# Mutating a minibinder against nucleoside diphosphate kinase

The starting design was an 83-residue helical minibinder, modeled with its first two helices lying against nucleoside diphosphate kinase. All structures and binding effects here were computed, and none was measured.

Target sequence: MEKTFVMVKPDGVQRGVVGEIVNRFEKKGYKIVAAKMMQVSKDLAEEHYGQHKERPFFGELVDFITSSPVFAMVLEGENVISSARVMMGATNPADAAPGTIRGDFAVSIGMNIIHGSDSPESAEREIGLWFDKSELTDYEVASHKWV

Starting binder: GSEEEEEELEELLQDPRGERAFYKFLIVGLRRRIRNLANGIPDGANDQGLTPAQRKAALKKNKKPLRRVKRRLKSAKAALAAV

Predicted starting complex, target first:
Amino acid sequence: MEKTFVMVKPDGVQRGVVGEIVNRFEKKGYKIVAAKMMQVSKDLAEEHYGQHKERPFFGELVDFITSSPVFAMVLEGENVISSARVMMGATNPADAAPGTIRGDFAVSIGMNIIHGSDSPESAEREIGLWFDKSELTDYEVASHKWV
Amino acid sequence: GSEEEEEELEELLQDPRGERAFYKFLIVGLRRRIRNLANGIPDGANDQGLTPAQRKAALKKNKKPLRRVKRRLKSAKAALAAV
């Protein structure tokens, strides 16, 4: 079953919308197989953003993601990688439709609340980077047959 | 993923209101990190159950990180003012 990495960024955690975001993914029918509130280390942030190390704002991105805790999770379900990103809305909240996480809770690109893996390759890399294999929980949900 | 993050960077570079919001949030976090480091909390840790010896050791280890974070705060304030 397909898995994706989702992270409520420091601004999203400070906005107090973690519970609402989790609720949306569960109500959609996606299984939570890992979740943690964590303080991001400099090393983890630099590895996550490592493909952008030569770009403007690299140091500032690392500062931002390490500025306060994040809520990280792994979701599982059919088409979860693309579906989670549709539920998040456009990257720039000014363009995000009402009903999406960014459209409902974010105002500007500088504080866009949430991150989701954008491909199967990125999902595999990010899940492995942010979670140990032992932190993923394999379990059955009663509602699976209805989704 | 790298593609969404590339889009975020491009959008941020082209949107002054977004850039100001980004730096304002960043500055709050850097100030908190400076307070923690100056009070003998190890970088990235919580102020829970530290003994006097642990706090003294952290103050010594925190000297270089504290100088670095202060420079980053100064840079972030200057960048915000230039937006």

The binder's glutamate-rich helix 1 formed salt bridges with the target's K9, R55 and R85, while its leucines gathered around target F57. On helix 2, F22 and F25 shared a largely hydrophobic patch around target F64. From helix 3, R72 paired with target D63. Each variant was made from the running best and compared with it.

## L26I

Predicted binding fell after L26I. On helix 2, leucine had rested against the target's E60 and D63, whereas isoleucine met F57 and E60 in a different binding pose. Branching closer to the backbone may have fitted this spot less well. Leucine stayed.

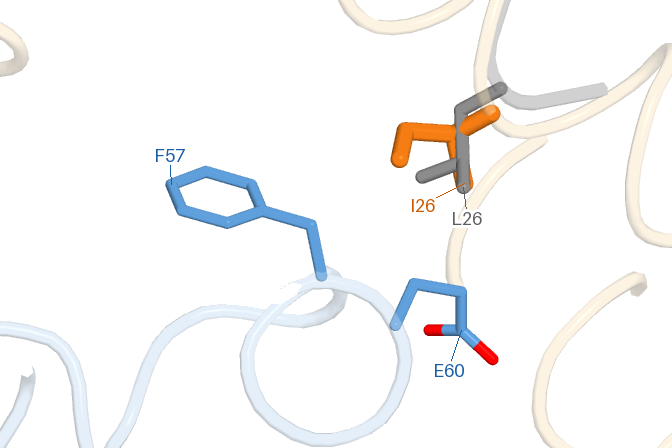
L26I near target F57 and E60, with the old binder laid onto the new pose, the old side chain gray, the new one orange and target residues blue. Only one of the repeated predictions is pictured each time, with dashes for its possible hydrogen bonds; the text follows the consensus of the predictions, so the two can differ.

## E6A

E6A was predicted to favor binding. The helix 1 glutamate had made a hydrogen bond to target H52 and a salt bridge to R55; alanine simply nestled against both. The binder's S2 also gained contact with target H48 and Y49, and its E3 left the like-charged target D118. Reduced repulsion and alanine's preference for helices may have outweighed the lost bonds. This variant became the running best.

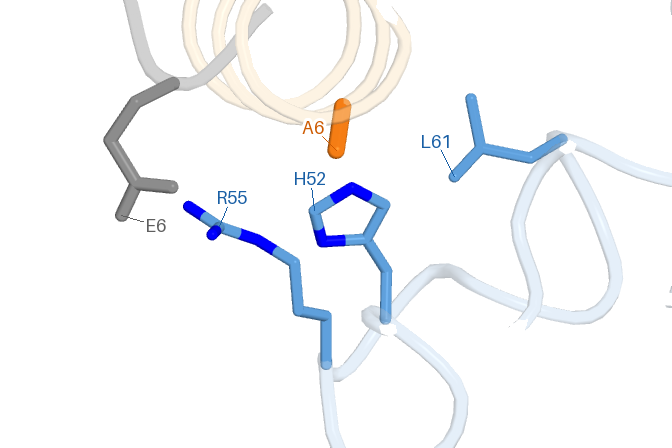
E6A beside target H52, R55 and L61, with the old binder laid onto the new pose.

## E10G

The modeled affinity with E10G trailed that of the running best by a wide margin. A salt bridge from helix 1 to target R55 disappeared, and glycine only grazed F57. The binder's E8 also lost its bridge to target K9. Glycine's flexibility may have added to the cost by destabilizing the helix.

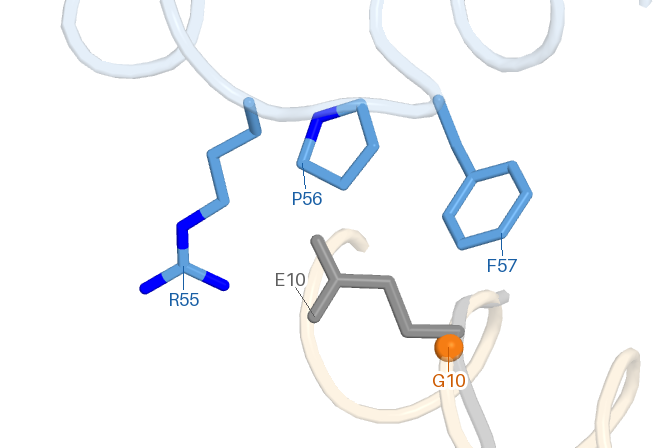
E10G with target R55, P56 and F57.

## E5L

Much weaker binding was computed for E5L. In the running best, this helix 1 glutamate hydrogen-bonded to the target's H48, Y49 and H115. Leucine found no lasting partner, and the pose shifted. This polar pocket apparently called for hydrogen bonds that a hydrocarbon side chain could not supply.

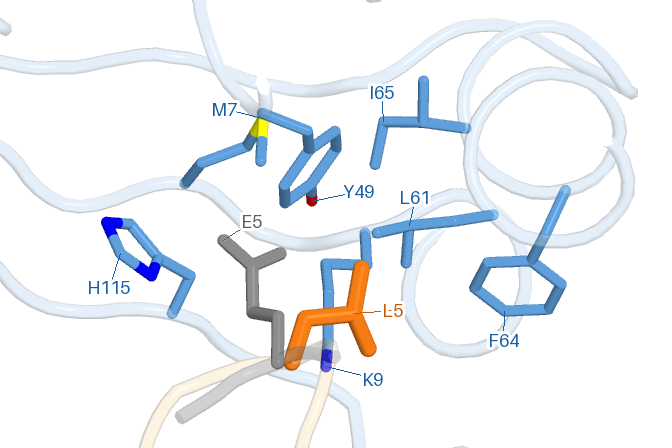
E5L among target residues including K9, Y49 and H115.

## L26R

Grafting L26R onto the running best greatly loosened its predicted grip. Leucine had by now settled against target D63 and F64. Arginine might have seemed a natural partner for the aspartate, but the variant could not be placed reliably on the target, leaving no contacts to explain the loss.

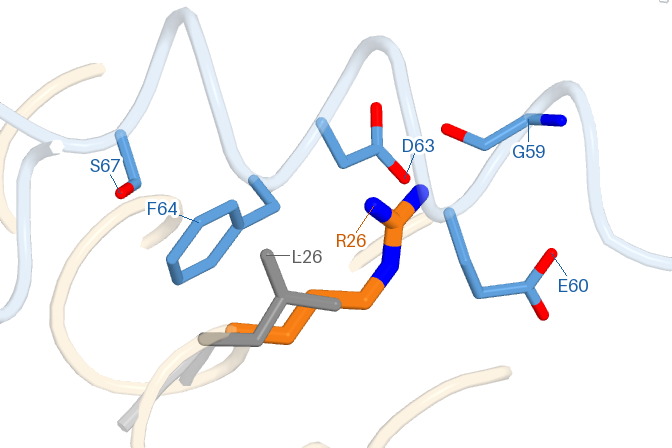
L26R laid onto the earlier design's pose, near target E60, D63 and F64.

## E3H

After E3H, modeled binding was reduced. Near the start of helix 1, histidine kept the glutamate's packing and backbone hydrogen bond with target H52 and added a hydrogen bond to Q51. The binder's S2 lost contact with target H48, however, which may have offset the new bond.

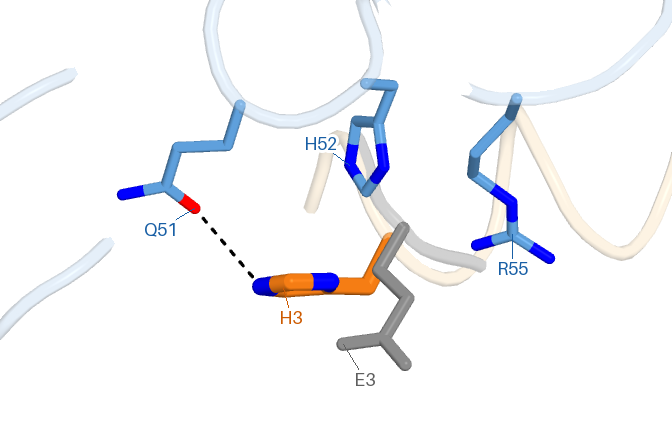
E3H with target Q51, H52 and R55.

## R68L

R68L was roughly neutral for predicted binding. The helix 3 arginine had leaned on target K42, positive beside positive, while leucine hardly reached it. Relief from repulsion and loss of packing may have canceled out. The mutation was not carried forward.

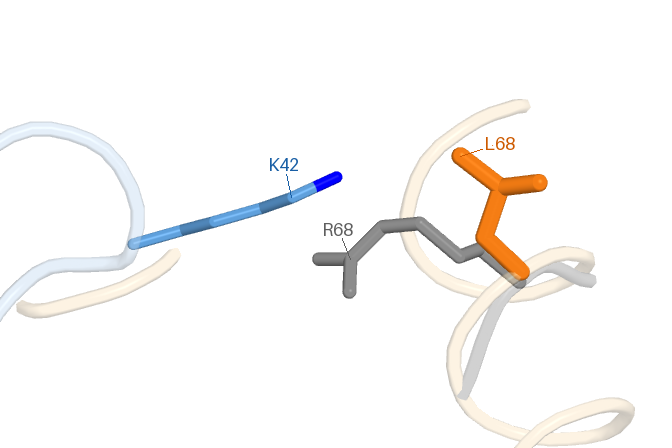
R68L next to target K42.

## L9G

The affinity expected with L9G fell far below that of the running best. The helix 1 leucine had pressed against target E60 and L61; glycine merely brushed F57, and contacts earlier in the helix rearranged. Removing the side chain probably cost both hydrophobic packing and helix stability.

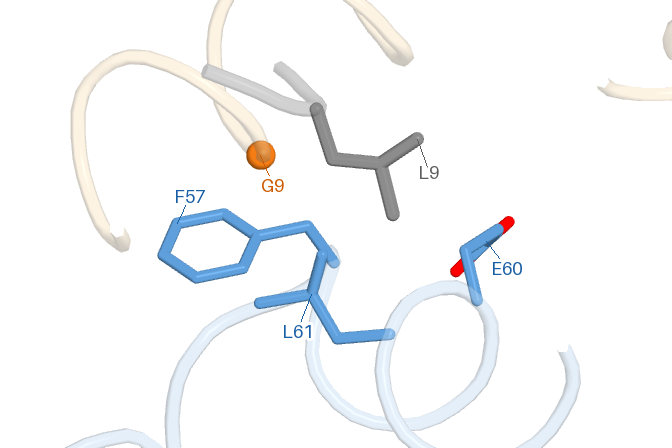
L9G with target F57, E60 and L61.

## E7W

The calculations gave far weaker binding for E7W. The helix 1 glutamate had only skimmed target R55, and tryptophan made similarly faint contact with R85 in a different pose. These contacts explained little, though the bulky ring may have been incompatible with the earlier arrangement.

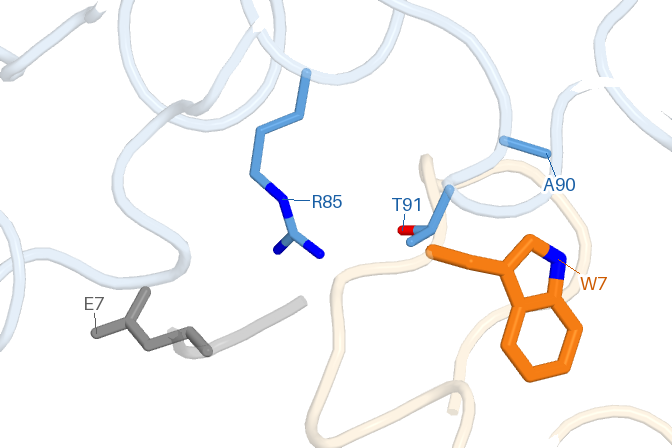
E7W near target R85, A90 and T91, with the old binder laid onto the new pose.

## E8S

Introducing E8S sharply weakened the binder's modeled hold. Glutamate had reached from helix 1 to form a salt bridge with target K9 and a hydrogen bond with N112. In a changed pose, serine lay against target D118 and made a backbone hydrogen bond with T91. It probably lacked the length and charge to replace glutamate.

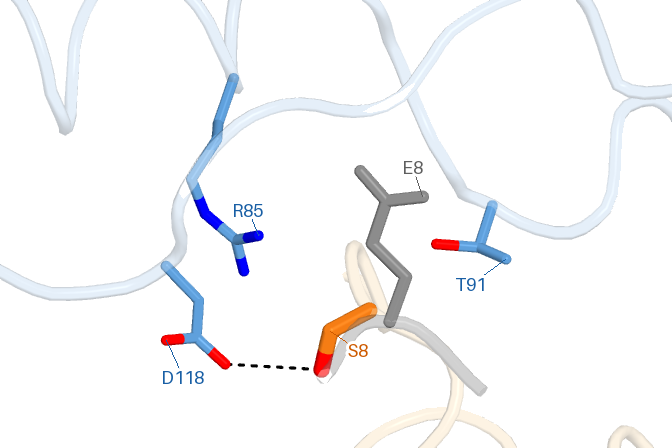
E8S near target R85, T91 and D118, with the old binder laid onto the new pose.

## R72A

Binding was predicted to decline after R72A. Arginine had tied helix 3 to the target's E60 and D63 through salt bridges, while also touching G59. Alanine scarcely reached D63, suggesting that this acidic patch benefited from a long, positively charged partner.

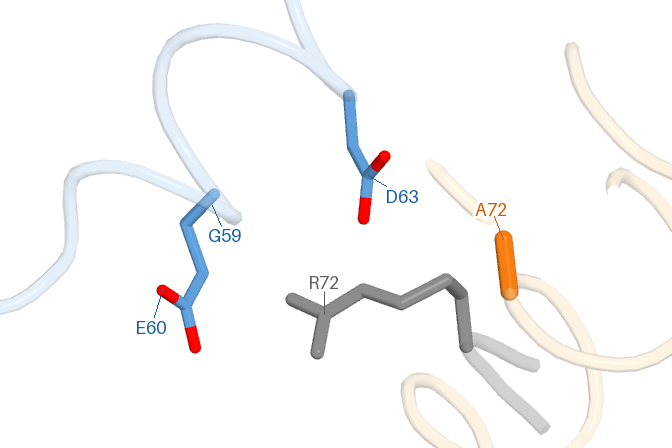
R72A with target G59, E60 and D63.

## E10V

E10V was strongly unfavorable for computed binding. Valine traded the salt bridge with target R55 for packing against F57, and the binder's E7 paired with R55 instead. Since both glycine and valine fared badly, the bridge from position 10 probably mattered, although both also form helices less readily than glutamate.

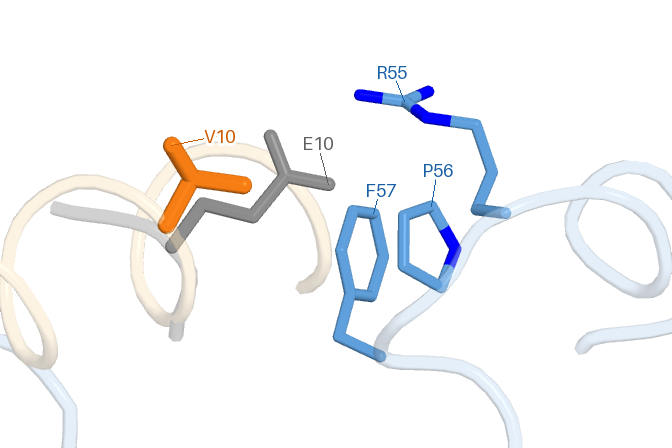
E10V with target R55, P56 and F57.

## A21R

The predicted affinity with A21R exceeded that of the running best. On helix 2, alanine had been just within reach of target I109; the longer arginine hydrogen-bonded to S108. The binder's E8 and E11 also gained packing against target I109, although some contacts near the binder's N-terminus were lost. Closer engagement of this target loop plausibly explained the gain. A21R joined E6A in the running best.

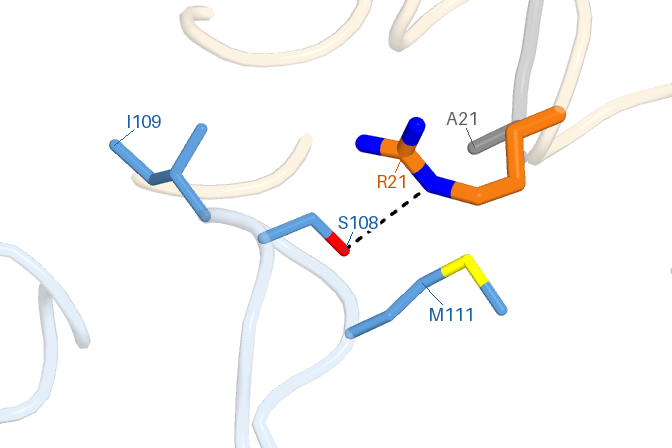
A21R with target S108, I109 and M111.

## E11Q

Essentially unaltered binding was computed for E11Q. On helix 1, glutamate and the similarly shaped glutamine both lay against target I109, so the contact seemed not to depend on charge. Glutamate was retained.

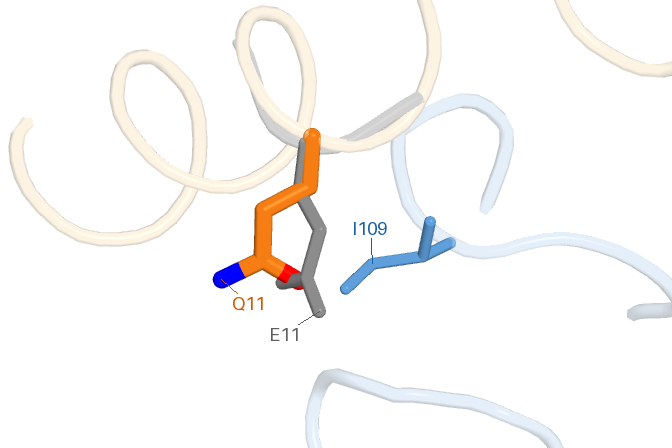
E11Q beside target I109.

## K24R

Adding K24R left the predicted grip about the same. Neither lysine nor arginine made lasting contact with the target from this helix 2 position, and the swap preserved the charge. Lysine stayed.

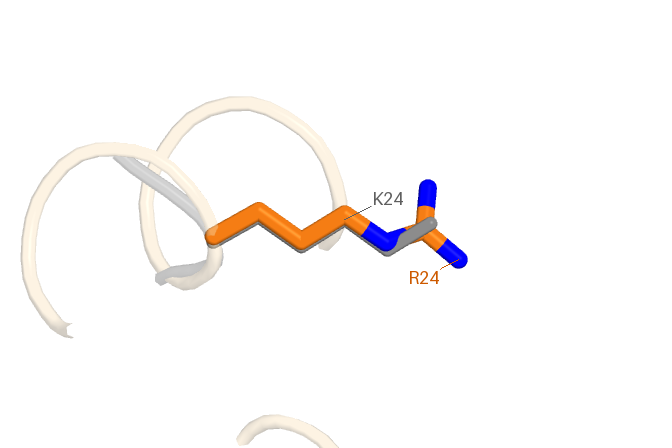
K24R, with no target residue close enough to be drawn.

## G44Y

Expected binding dropped after G44Y. In a binder loop, glycine had lightly touched target Q39, V40 and S41. Tyrosine settled on S41, but the binder's L26 and L30 lost their respective contacts with target F64 and D63. The loop may have needed glycine's flexibility to let helix 2 sit properly. The mutation was not kept.

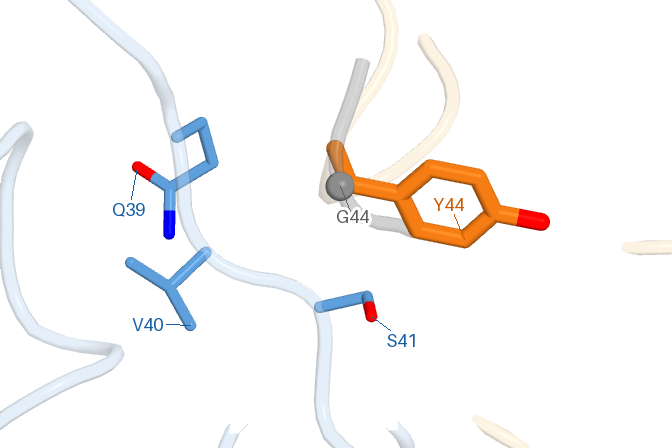
G44Y with target Q39, V40 and S41.

## The final design: E6A+A21R

The best design overall carried E6A+A21R. It had a confidently modeled interface and was predicted to bind far better than the starting design.

Final binder: GSEEEAEELEELLQDPRGERRFYKFLIVGLRRRIRNLANGIPDGANDQGLTPAQRKAALKKNKKPLRRVKRRLKSAKAALAAV

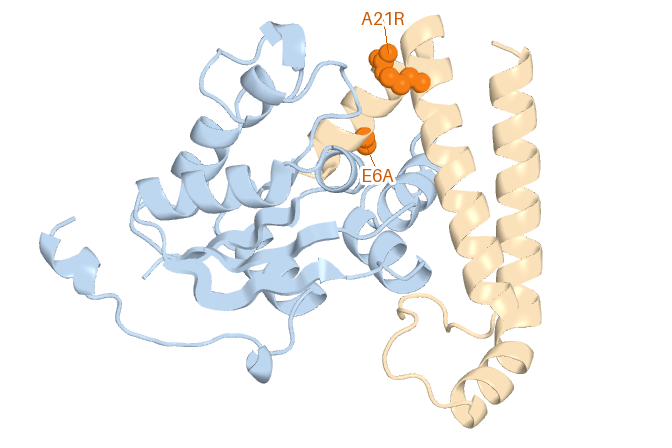
The final complex, with the target pale blue, the binder pale orange and the E6A+A21R side chains as orange spheres.

## What this target wants from a binder

On helix 1, the predictions favored glutamate at specific sites: E5 facing the target's K9, Y49 and H115, E8 reaching its T91 and N112, and E10 pairing with its R55. Between them, they favored a small alanine at position 6 and leucine at position 9, against target L61.

On helix 2, they preferred arginine at position 21, reaching target S108, and leucine over isoleucine or arginine at 26. The aromatic F22 and F25 covered target F64 and M111, though neither was mutated to test its importance. On helix 3, arginine at 72 suited the target's acidic E60 and D63.

Binder positions 11, 24 and 68 each tolerated the one substitution tried. The predictions argued against removing the key glutamates or R72, putting glycine in the middle of helix 1, or placing histidine at 3 or bulky aromatics at 7 and 44. They favored a new contact only when the rest of the interface could accommodate it.